# Side-chain replacements in a nanobody against a SET domain-containing protein

The target is a SET domain-containing protein from Gammaproteobacteria.

Target sequence: MSEHYLRDDLVEVRNSEVHGRGLFASRDIARNTELGQCKVKPAKGSGPYVLWLDDEGEERYRVLCDLRFINHNKRANVAYYDDLTVVALKKIKAGDELFHDYGEEWT

Starting nanobody, numbered sequentially along the chain: EVQLVESGGGVVQPGGSLRLSCAASGFLIRRYRMYWYRQAAGIERELIASISIQGFINYVDSVKGRFTISRDNSENTMYLQMNSLRAEDTGLYYCAARWKIVGSPPAPFYWGQGTLVTVSS

In silico complex, binder last:
Amino acid sequence: MSEHYLRDDLVEVRNSEVHGRGLFASRDIARNTELGQCKVKPAKGSGPYVLWLDDEGEERYRVLCDLRFINHNKRANVAYYDDLTVVALKKIKAGDELFHDYGEEWT
Amino acid sequence: EVQLVESGGGVVQPGGSLRLSCAASGFLIRRYRMYWYRQAAGIERELIASISIQGFINYVDSVKGRFTISRDNSENTMYLQMNSLRAEDTGLYYCAARWKIVGSPPAPFYWGQGTLVTVSS
């Protein structure tokens, strides 16, 4: 059984000019801060909010919690780890949007 | 300080069973993908079983139905139950661990030293 949580004292969902909705820092976030553990369900397809945990695509999960709102940018400041935690890669200033590098959009 | 130590190897007759252990120190296996590899003489090390953090398990066809991978996060130890052993299962068995960021290449493996399994009459 996977426990999930979100540091909603540190992040919040807001409108993003590019992506509709996004996840933003509400306070300064230090490098290596764990922002949460994703709430997920297994998935077989591709689609919105689906993470691929293996290269063969046999282990996939759809993110159900607000961590799903982390948008793509090659200049990422957070990462999803394969234990389904989200961790700050660098200091993030209050007001900045959180971004993960999902890799090539078509991968 | 990161260390993986395999144990439980030995000599066994065909059709017999062995249970291998992989004790980890310096890191928590609950945060890592865990693997068993084996290496027969003159052959490249081959993956035989893996277990993800979420408990997703894969086996190569040659061991499916005979081997069972498991982990005990509270003891920080991974296991390989090997049943119906055959001569071709002879080799040095390694545990390995790694993590990855979604969408990125995985981190390099941490490796154990290996434990020898010999299946002979």

Every structure and binding outcome here comes from computation, and none from measurement.

## Trp99Arg

Trp99Arg, in the nanobody's CDR3, is predicted to bind more tightly than the starting design. Tryptophan rests against target Tyr81; arginine keeps that contact and adds a salt bridge to target Asp83 and a hydrogen bond to Thr85. Its long stem and charged tip probably suit this mixed aromatic and acidic patch. The mutant becomes the current lead.

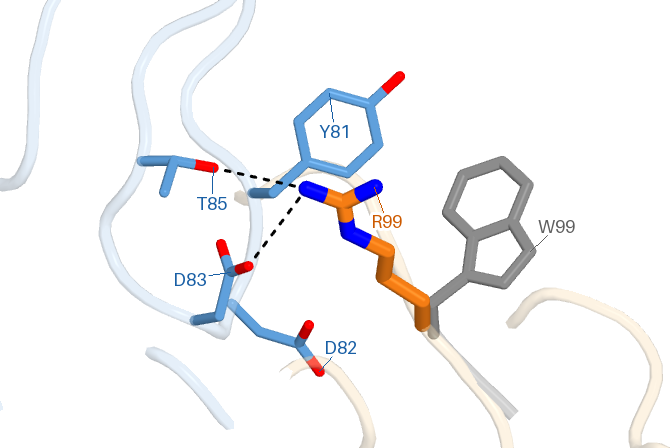
Trp99Arg, with the old side chain in gray, the new one in orange, and target Tyr81, Asp82, Asp83 and Thr85 in blue. In every panel, a dashed line is a polar contact in that particular model; the text goes by what most predictions agree on, which may be fewer bonds.

## Gln54Asn

Gln54Asn, in CDR2, is inferior to the current lead by the score. Both amides lie against target Tyr61 and Leu84, but asparagine trades a hydrogen bond to the backbone of target Asp82 for one to Glu59. Glutamine's longer reach may provide the more useful bond, and it stays.

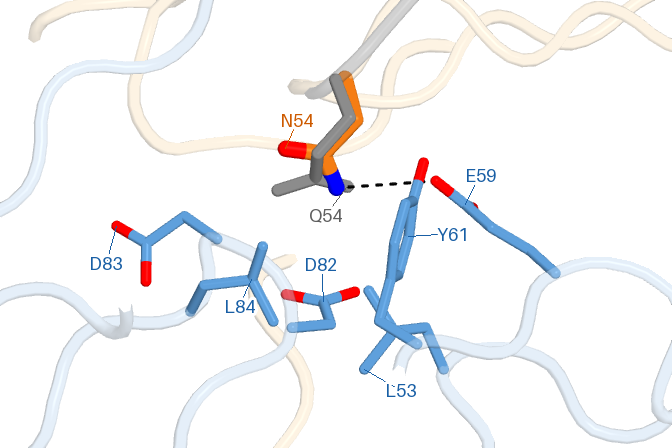
Gln54Asn beside target Glu59, Tyr61, Asp82 and Leu84.

## Asn58Lys

The CDR2 replacement Asn58Lys is expected to enhance affinity. Asparagine only grazes target Glu58, whereas lysine lies along it and forms salt bridges with target Asp54, Glu56 and Glu58. A flexible, positive side chain seems well matched to this acidic loop. Lys58 joins Arg99 in the current lead.

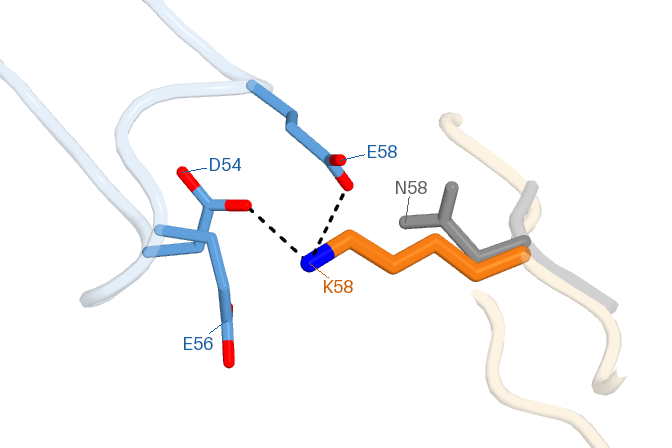
Asn58Lys with target Asp54, Glu56 and Glu58.

## Arg99Asn

With Arg99Asn, the nanobody is predicted to bind more weakly. Asparagine, short and neutral, only brushes the target around Tyr81 and gives up arginine's bonds to Asp83 and Thr85. The neighboring binder Lys100 also loses a backbone hydrogen bond to target Asp82. Arg99 is retained.

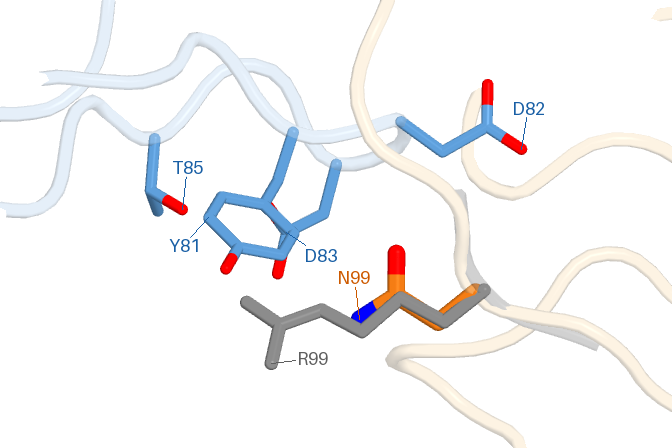
Arg99Asn near target Tyr81, Asp82, Asp83 and Thr85.

## Arg99Glu

Arg99Glu is predicted to be severely damaging and is set aside. Glutamate still meets target Tyr81, but the links to Asp83 and Thr85 disappear, as does a backbone hydrogen bond from binder Lys100 to target Asp82. Repulsion from these aspartates could explain why an acid fares worse than neutral asparagine.

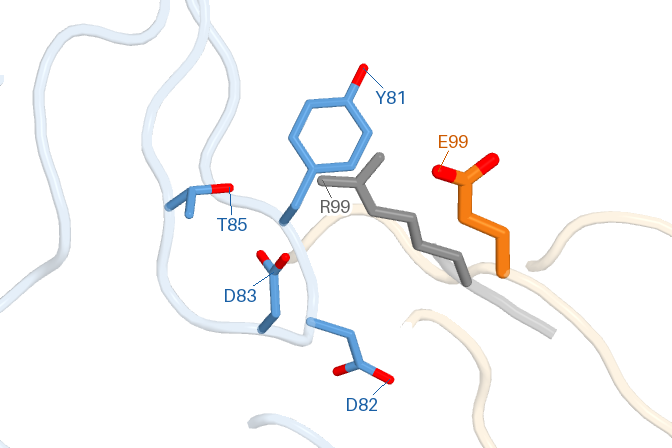
Arg99Glu with target Tyr81, Asp82, Asp83 and Thr85.

## Ser52Arg/Ile53Tyr

The CDR2 pair Ser52Arg/Ile53Tyr is expected to reduce affinity and is not kept. Arginine turns serine's hydrogen bond with target Glu59 into a salt bridge. Where isoleucine touches target Asp82 and Asp83, tyrosine spreads across Val40, Tyr61, Asp83 and Leu84.

However, binder Gln54 loses its packing against target Tyr61 and Leu84, and binder Phe56 its packing against target Glu58. The added bulk may displace useful neighbors, though neither replacement can be blamed individually.

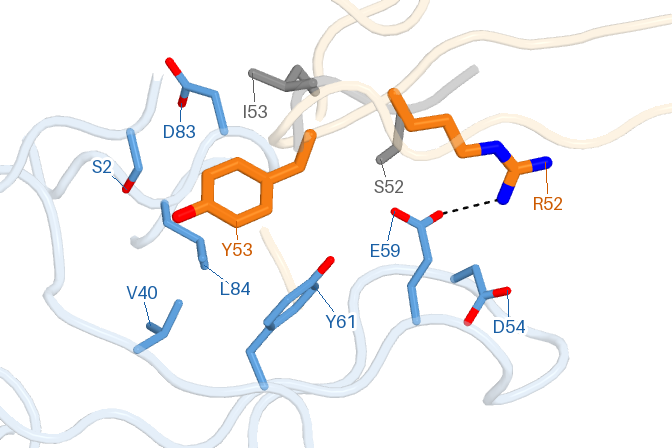
Ser52Arg/Ile53Tyr among target Val40, Glu59, Tyr61, Asp83 and Leu84.

## Arg33Thr/Val102Tyr

By the score, Arg33Thr/Val102Tyr is far inferior. In the current lead, Arg33 of CDR1 forms salt bridges with target Glu59 and Asp82 and a hydrogen bond to the Leu53 backbone. Val102 of CDR3 sits against target Tyr80 and makes backbone hydrogen bonds to Tyr80 and His100. The mutant cannot be placed reliably on the target, so its contacts offer no explanation. Both replacements are dropped.

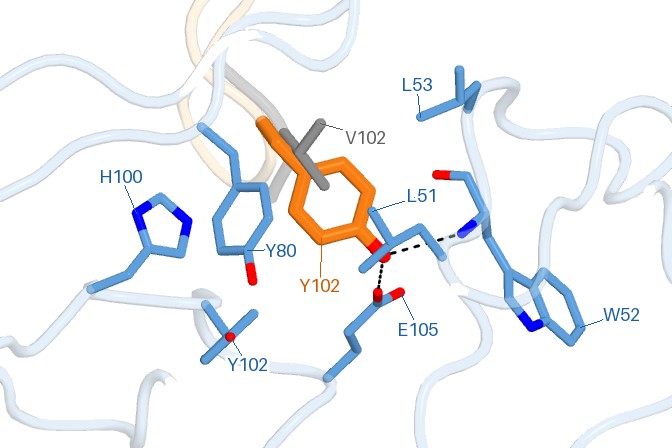
Val102Tyr with target Leu51, Trp52, Tyr80 and His100.

## Lys100Tyr

Weaker binding is predicted for Lys100Tyr, in CDR3. The backbone bonds to target Asp82 survive, but a salt bridge to target Asp55 gives way to a hydrogen bond with the Leu53 backbone. Binder Arg99 also loses its bond to target Thr85. These acidic surroundings probably favor the lysine, which stays.

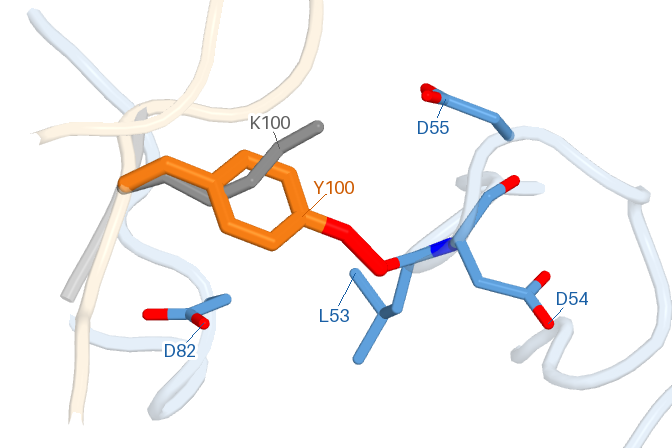
Lys100Tyr beside target Leu53, Asp55 and Asp82.

## Arg33Lys/Pro106Asp

Arg33Lys/Pro106Asp is superior by the score and becomes the current lead. Lys33 only skims target Asp82, giving up arginine's bonds to Leu53, Glu59 and Asp82. In CDR3, Pro106 has marginal contact with target Asp55, and its aspartate successor has no lasting partner. Binder Lys100 also loses its packing against target Asp82. These losses do not explain the gain, and neither replacement can be credited alone.

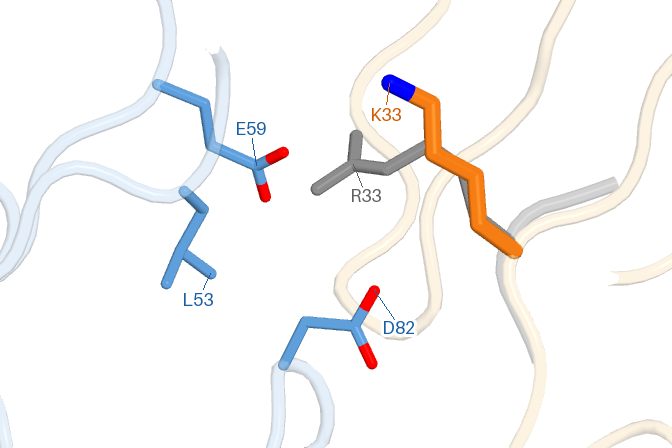
Arg33Lys near target Leu53, Glu59 and Asp82.

## Ile101Phe/Val102Thr

In CDR3, Ile101Phe/Val102Thr is expected to reduce affinity sharply. Phenylalanine keeps isoleucine's contacts with target Ala79 and Tyr81. Threonine preserves the backbone pairing with target Tyr80, adds a hydrogen bond there and touches Leu53, but loses valine's packing against Leu51 and Tyr80 and its bond to His100.

Binder Lys100 also loses its salt bridge to target Asp55 and a backbone bond to Asp82. Extra bulk, extra polarity or both may unsettle the loop, and the pair is discarded.

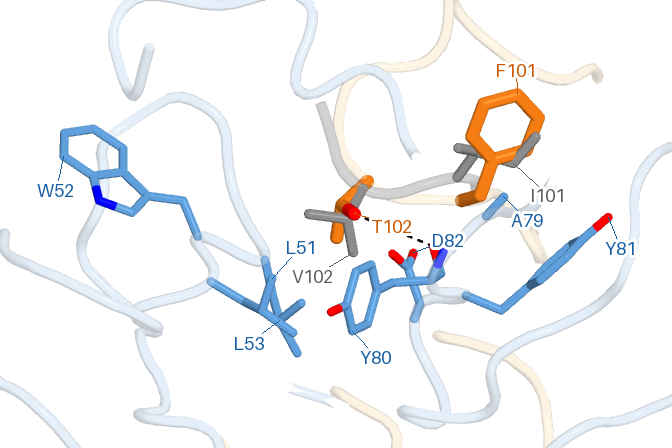
Ile101Phe/Val102Thr with target Leu51, Leu53, Ala79, Tyr80 and Tyr81.

## Ile101Leu

Ile101Leu is predicted to be damaging, so isoleucine remains. Either isomer contacts target Ala79 and Tyr81. Elsewhere, binder Lys58 loses salt bridges to target Asp54 and Glu56, binder Arg99 swaps its bond to target Thr85 for a salt bridge to Glu34, and binder Val102 gains contact with target Asp82. Moving the side chain's branch point may shift how the nanobody sits.

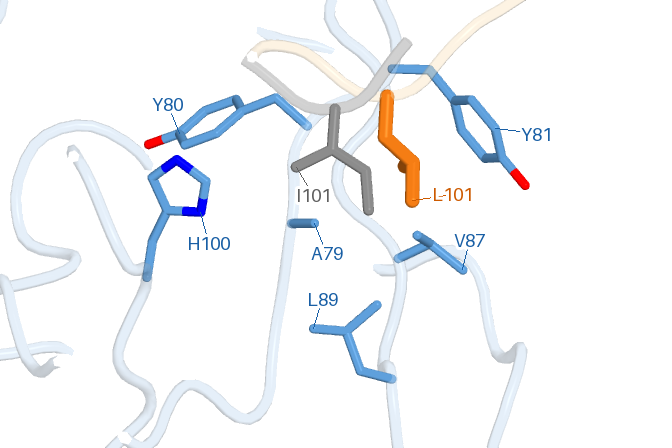
Ile101Leu beside target Ala79, Tyr81, Val87 and Leu89.

## Ile101Glu

The Ile101Glu mutant is predicted to bind more weakly and is not adopted. Glutamate still reaches target Ala79 and Tyr81, but binder Lys100 loses its salt bridge to target Asp55. Holding a charge against this largely nonpolar patch probably carries a desolvation cost.

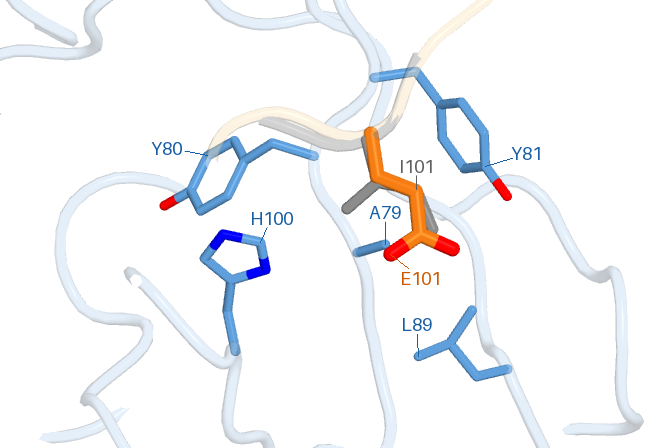
Ile101Glu near target Ala79, Tyr80 and Tyr81.

## Lys58Gly

Lower affinity is expected from Lys58Gly. Without a side chain, the position loses its salt bridges to target Asp54, Glu56 and Glu58 and makes no persistent contact. Both glycine and asparagine trail lysine, suggesting that a charge reaching this loop matters. Lys58 is kept.

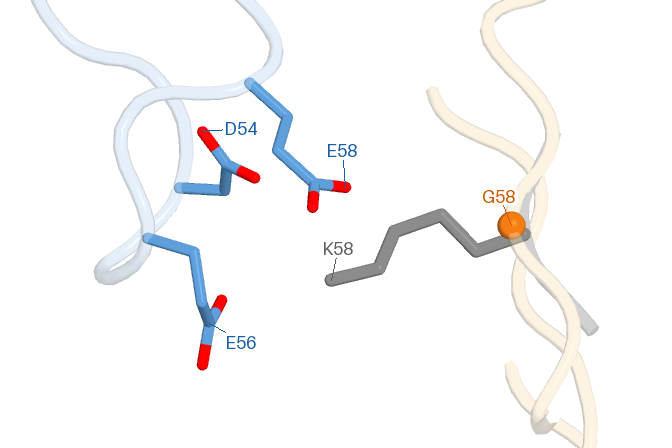
Lys58Gly with target Asp54, Glu56 and Glu58.

## Arg99Tyr

Arg99Tyr is far inferior by the score, leaving the current lead unchanged. The ring lies against target Tyr81 and Asp83 but lacks arginine's salt bridge and its bond to Thr85. Binder Val102 gains contact with target Leu53, while binder Lys100 loses its salt bridge to target Asp55 and a backbone bond to Asp82. Aromatic packing appears a poor substitute for positive charge.

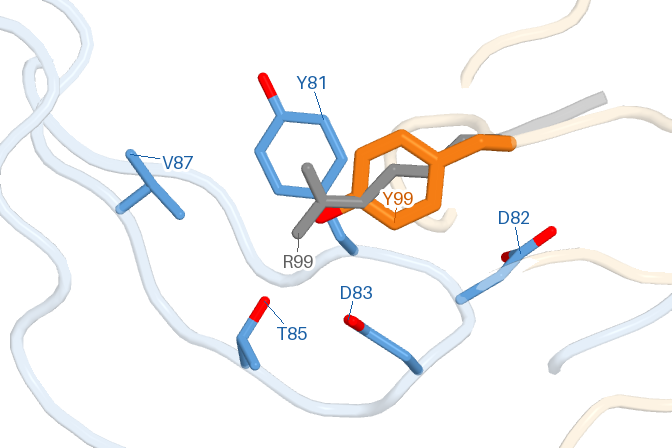
Arg99Tyr among target Tyr81, Asp83, Thr85 and Val87.

## Ile53Ala

Ile53Ala, in CDR2, is predicted to be advantageous and enters the current lead. Alanine keeps isoleucine's contact with target Asp83 but not with Asp82. Binder Gln54 gains a hydrogen bond to target Glu59, while binder Val102 loses its packing against target Leu51. A small residue may let CDR2 settle more comfortably, a reading compatible with the bulky Ser52Arg/Ile53Tyr result.

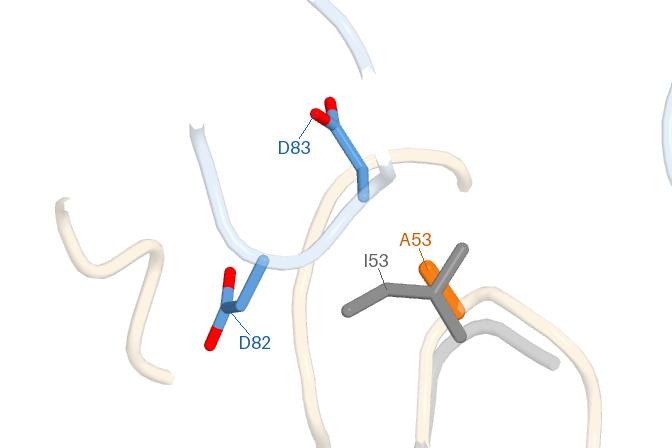
Ile53Ala beside target Asp82 and Asp83.

## Arg99Leu

Much weaker binding is predicted for Arg99Leu, so arginine stays. Leucine touches target Tyr81 but cannot bond to Asp83 or Thr85. Binder Gln54, Lys58 and Lys100 lose polar links to target Glu59, Asp54 and Asp82, respectively. New salt bridges from binder Arg30 to target Glu34 and Asp83, and contact between binder Arg31 and target Tyr81, apparently fail to compensate.

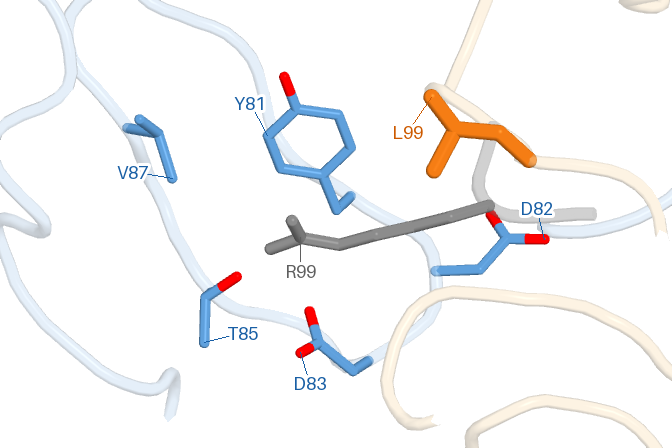
Arg99Leu with target Tyr81, Asp83, Thr85 and Val87.

## Ile101Val

Ile101Val is predicted to be tolerated, ranking about level with the current lead, which keeps isoleucine. Valine preserves the contacts with target Ala79 and Tyr81. Both residues branch at the beta carbon, unlike leucine, so shape may matter more here than an extra methyl group.

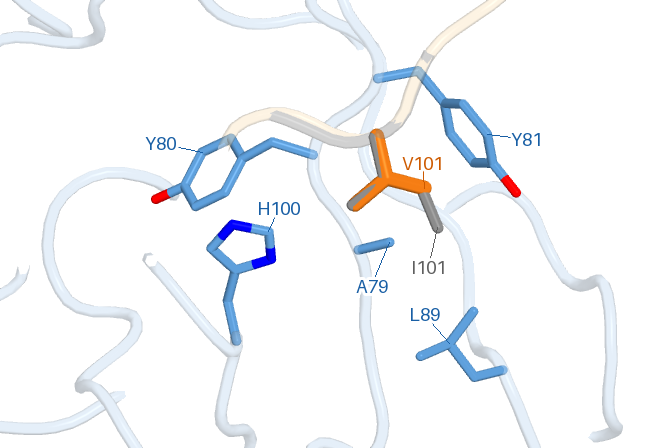
Ile101Val near target Ala79, Tyr80 and Tyr81.

## Arg99Tyr/Gly103Phe

The CDR3 pair Arg99Tyr/Gly103Phe is expected to reduce affinity greatly and is not kept. Tyrosine again exchanges arginine's polar bonds for packing against target Tyr81 and Asp83. Binder Gly103 hardly meets the target, whereas phenylalanine reaches target Trp52 and Tyr102.

Binder Gln54, Lys100 and Val102 lose hydrogen bonds to target Glu59, Asp82 and His100, respectively. Arg99Tyr alone is already very costly in an earlier lead, so the effect of Gly103Phe remains unresolved.

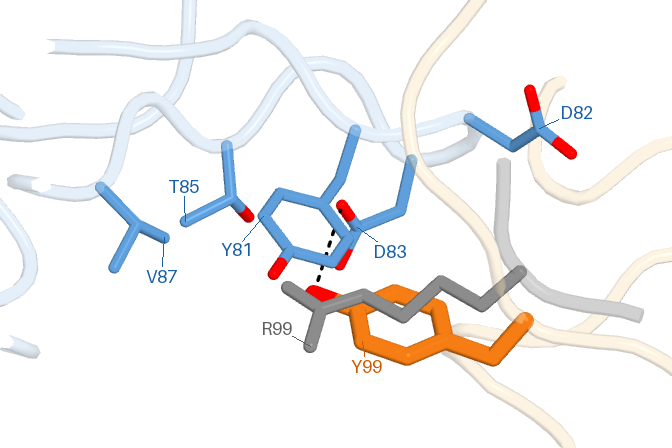
Arg99Tyr beside target Tyr81, Asp82, Asp83 and Thr85.

## Ile101Leu with Ala53 present

In the lead carrying Ala53, Ile101Leu is again inferior by the score and is dropped. Leucine holds target Tyr81 but loses Ala79, and binder Val102 trades contact with target Tyr81 for Asp82. As before, binder Lys58 and Arg99 lose their respective links to target Asp54 and Thr85, supporting the idea that branching here influences the wider fit.

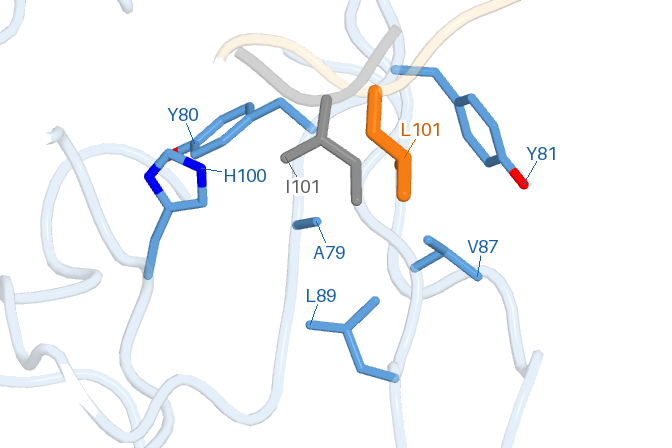
Ile101Leu with target Ala79, Tyr81, Val87 and Leu89.

## Arg33Lys/Ile53Ala/Asn58Lys/Trp99Arg/Pro106Asp

The best design of the series combines these replacements. It is far superior to the start by the score, and its interface is predicted with confidence.

Final sequence: EVQLVESGGGVVQPGGSLRLSCAASGFLIRRYKMYWYRQAAGIERELIASISAQGFIKYVDSVKGRFTISRDNSENTMYLQMNSLRAEDTGLYYCAARRKIVGSPDAPFYWGQGTLVTVSS

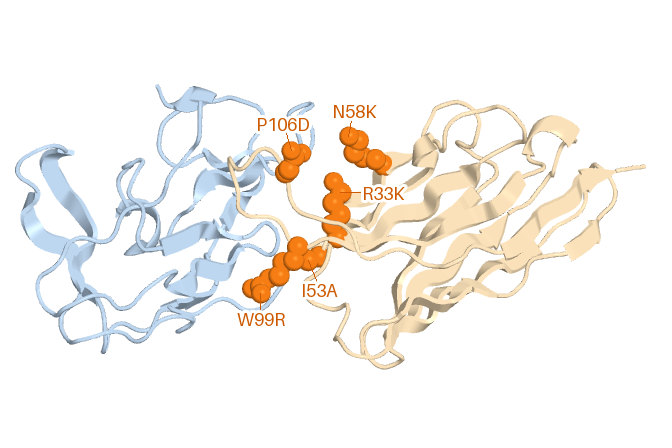
The whole final complex, with the target in pale blue, the nanobody in pale orange and side chains that differ from the start as orange spheres.

## What this target wants from a binder

The predictions favor well-placed positive charges: binder Arg99 against target Tyr81, Asp83 and Thr85, binder Lys58 at the target's acidic Asp54 to Glu58 loop, and lysine over tyrosine at binder position 100. Binder Arg31, never varied, adds salt bridges to target Glu34 and Asp83.

Along the target's Ala79 to Tyr81 strand, they favor a nonpolar, beta-branched residue at binder position 101, flanked by Lys100 and Val102, whose backbones pair with target Asp82 and Tyr80. In CDR2, they prefer a small alanine at 53 and glutamine at 54, while Ser52 and Phe56 engage target Glu59. Binder Lys33 and Asp106 are supported only as a pair.

The predictions argue against removing the positive charge at binder positions 58, 99 or 100, placing an acid at 99 or 101, using leucine at 101, or enlarging 52 and 53 together.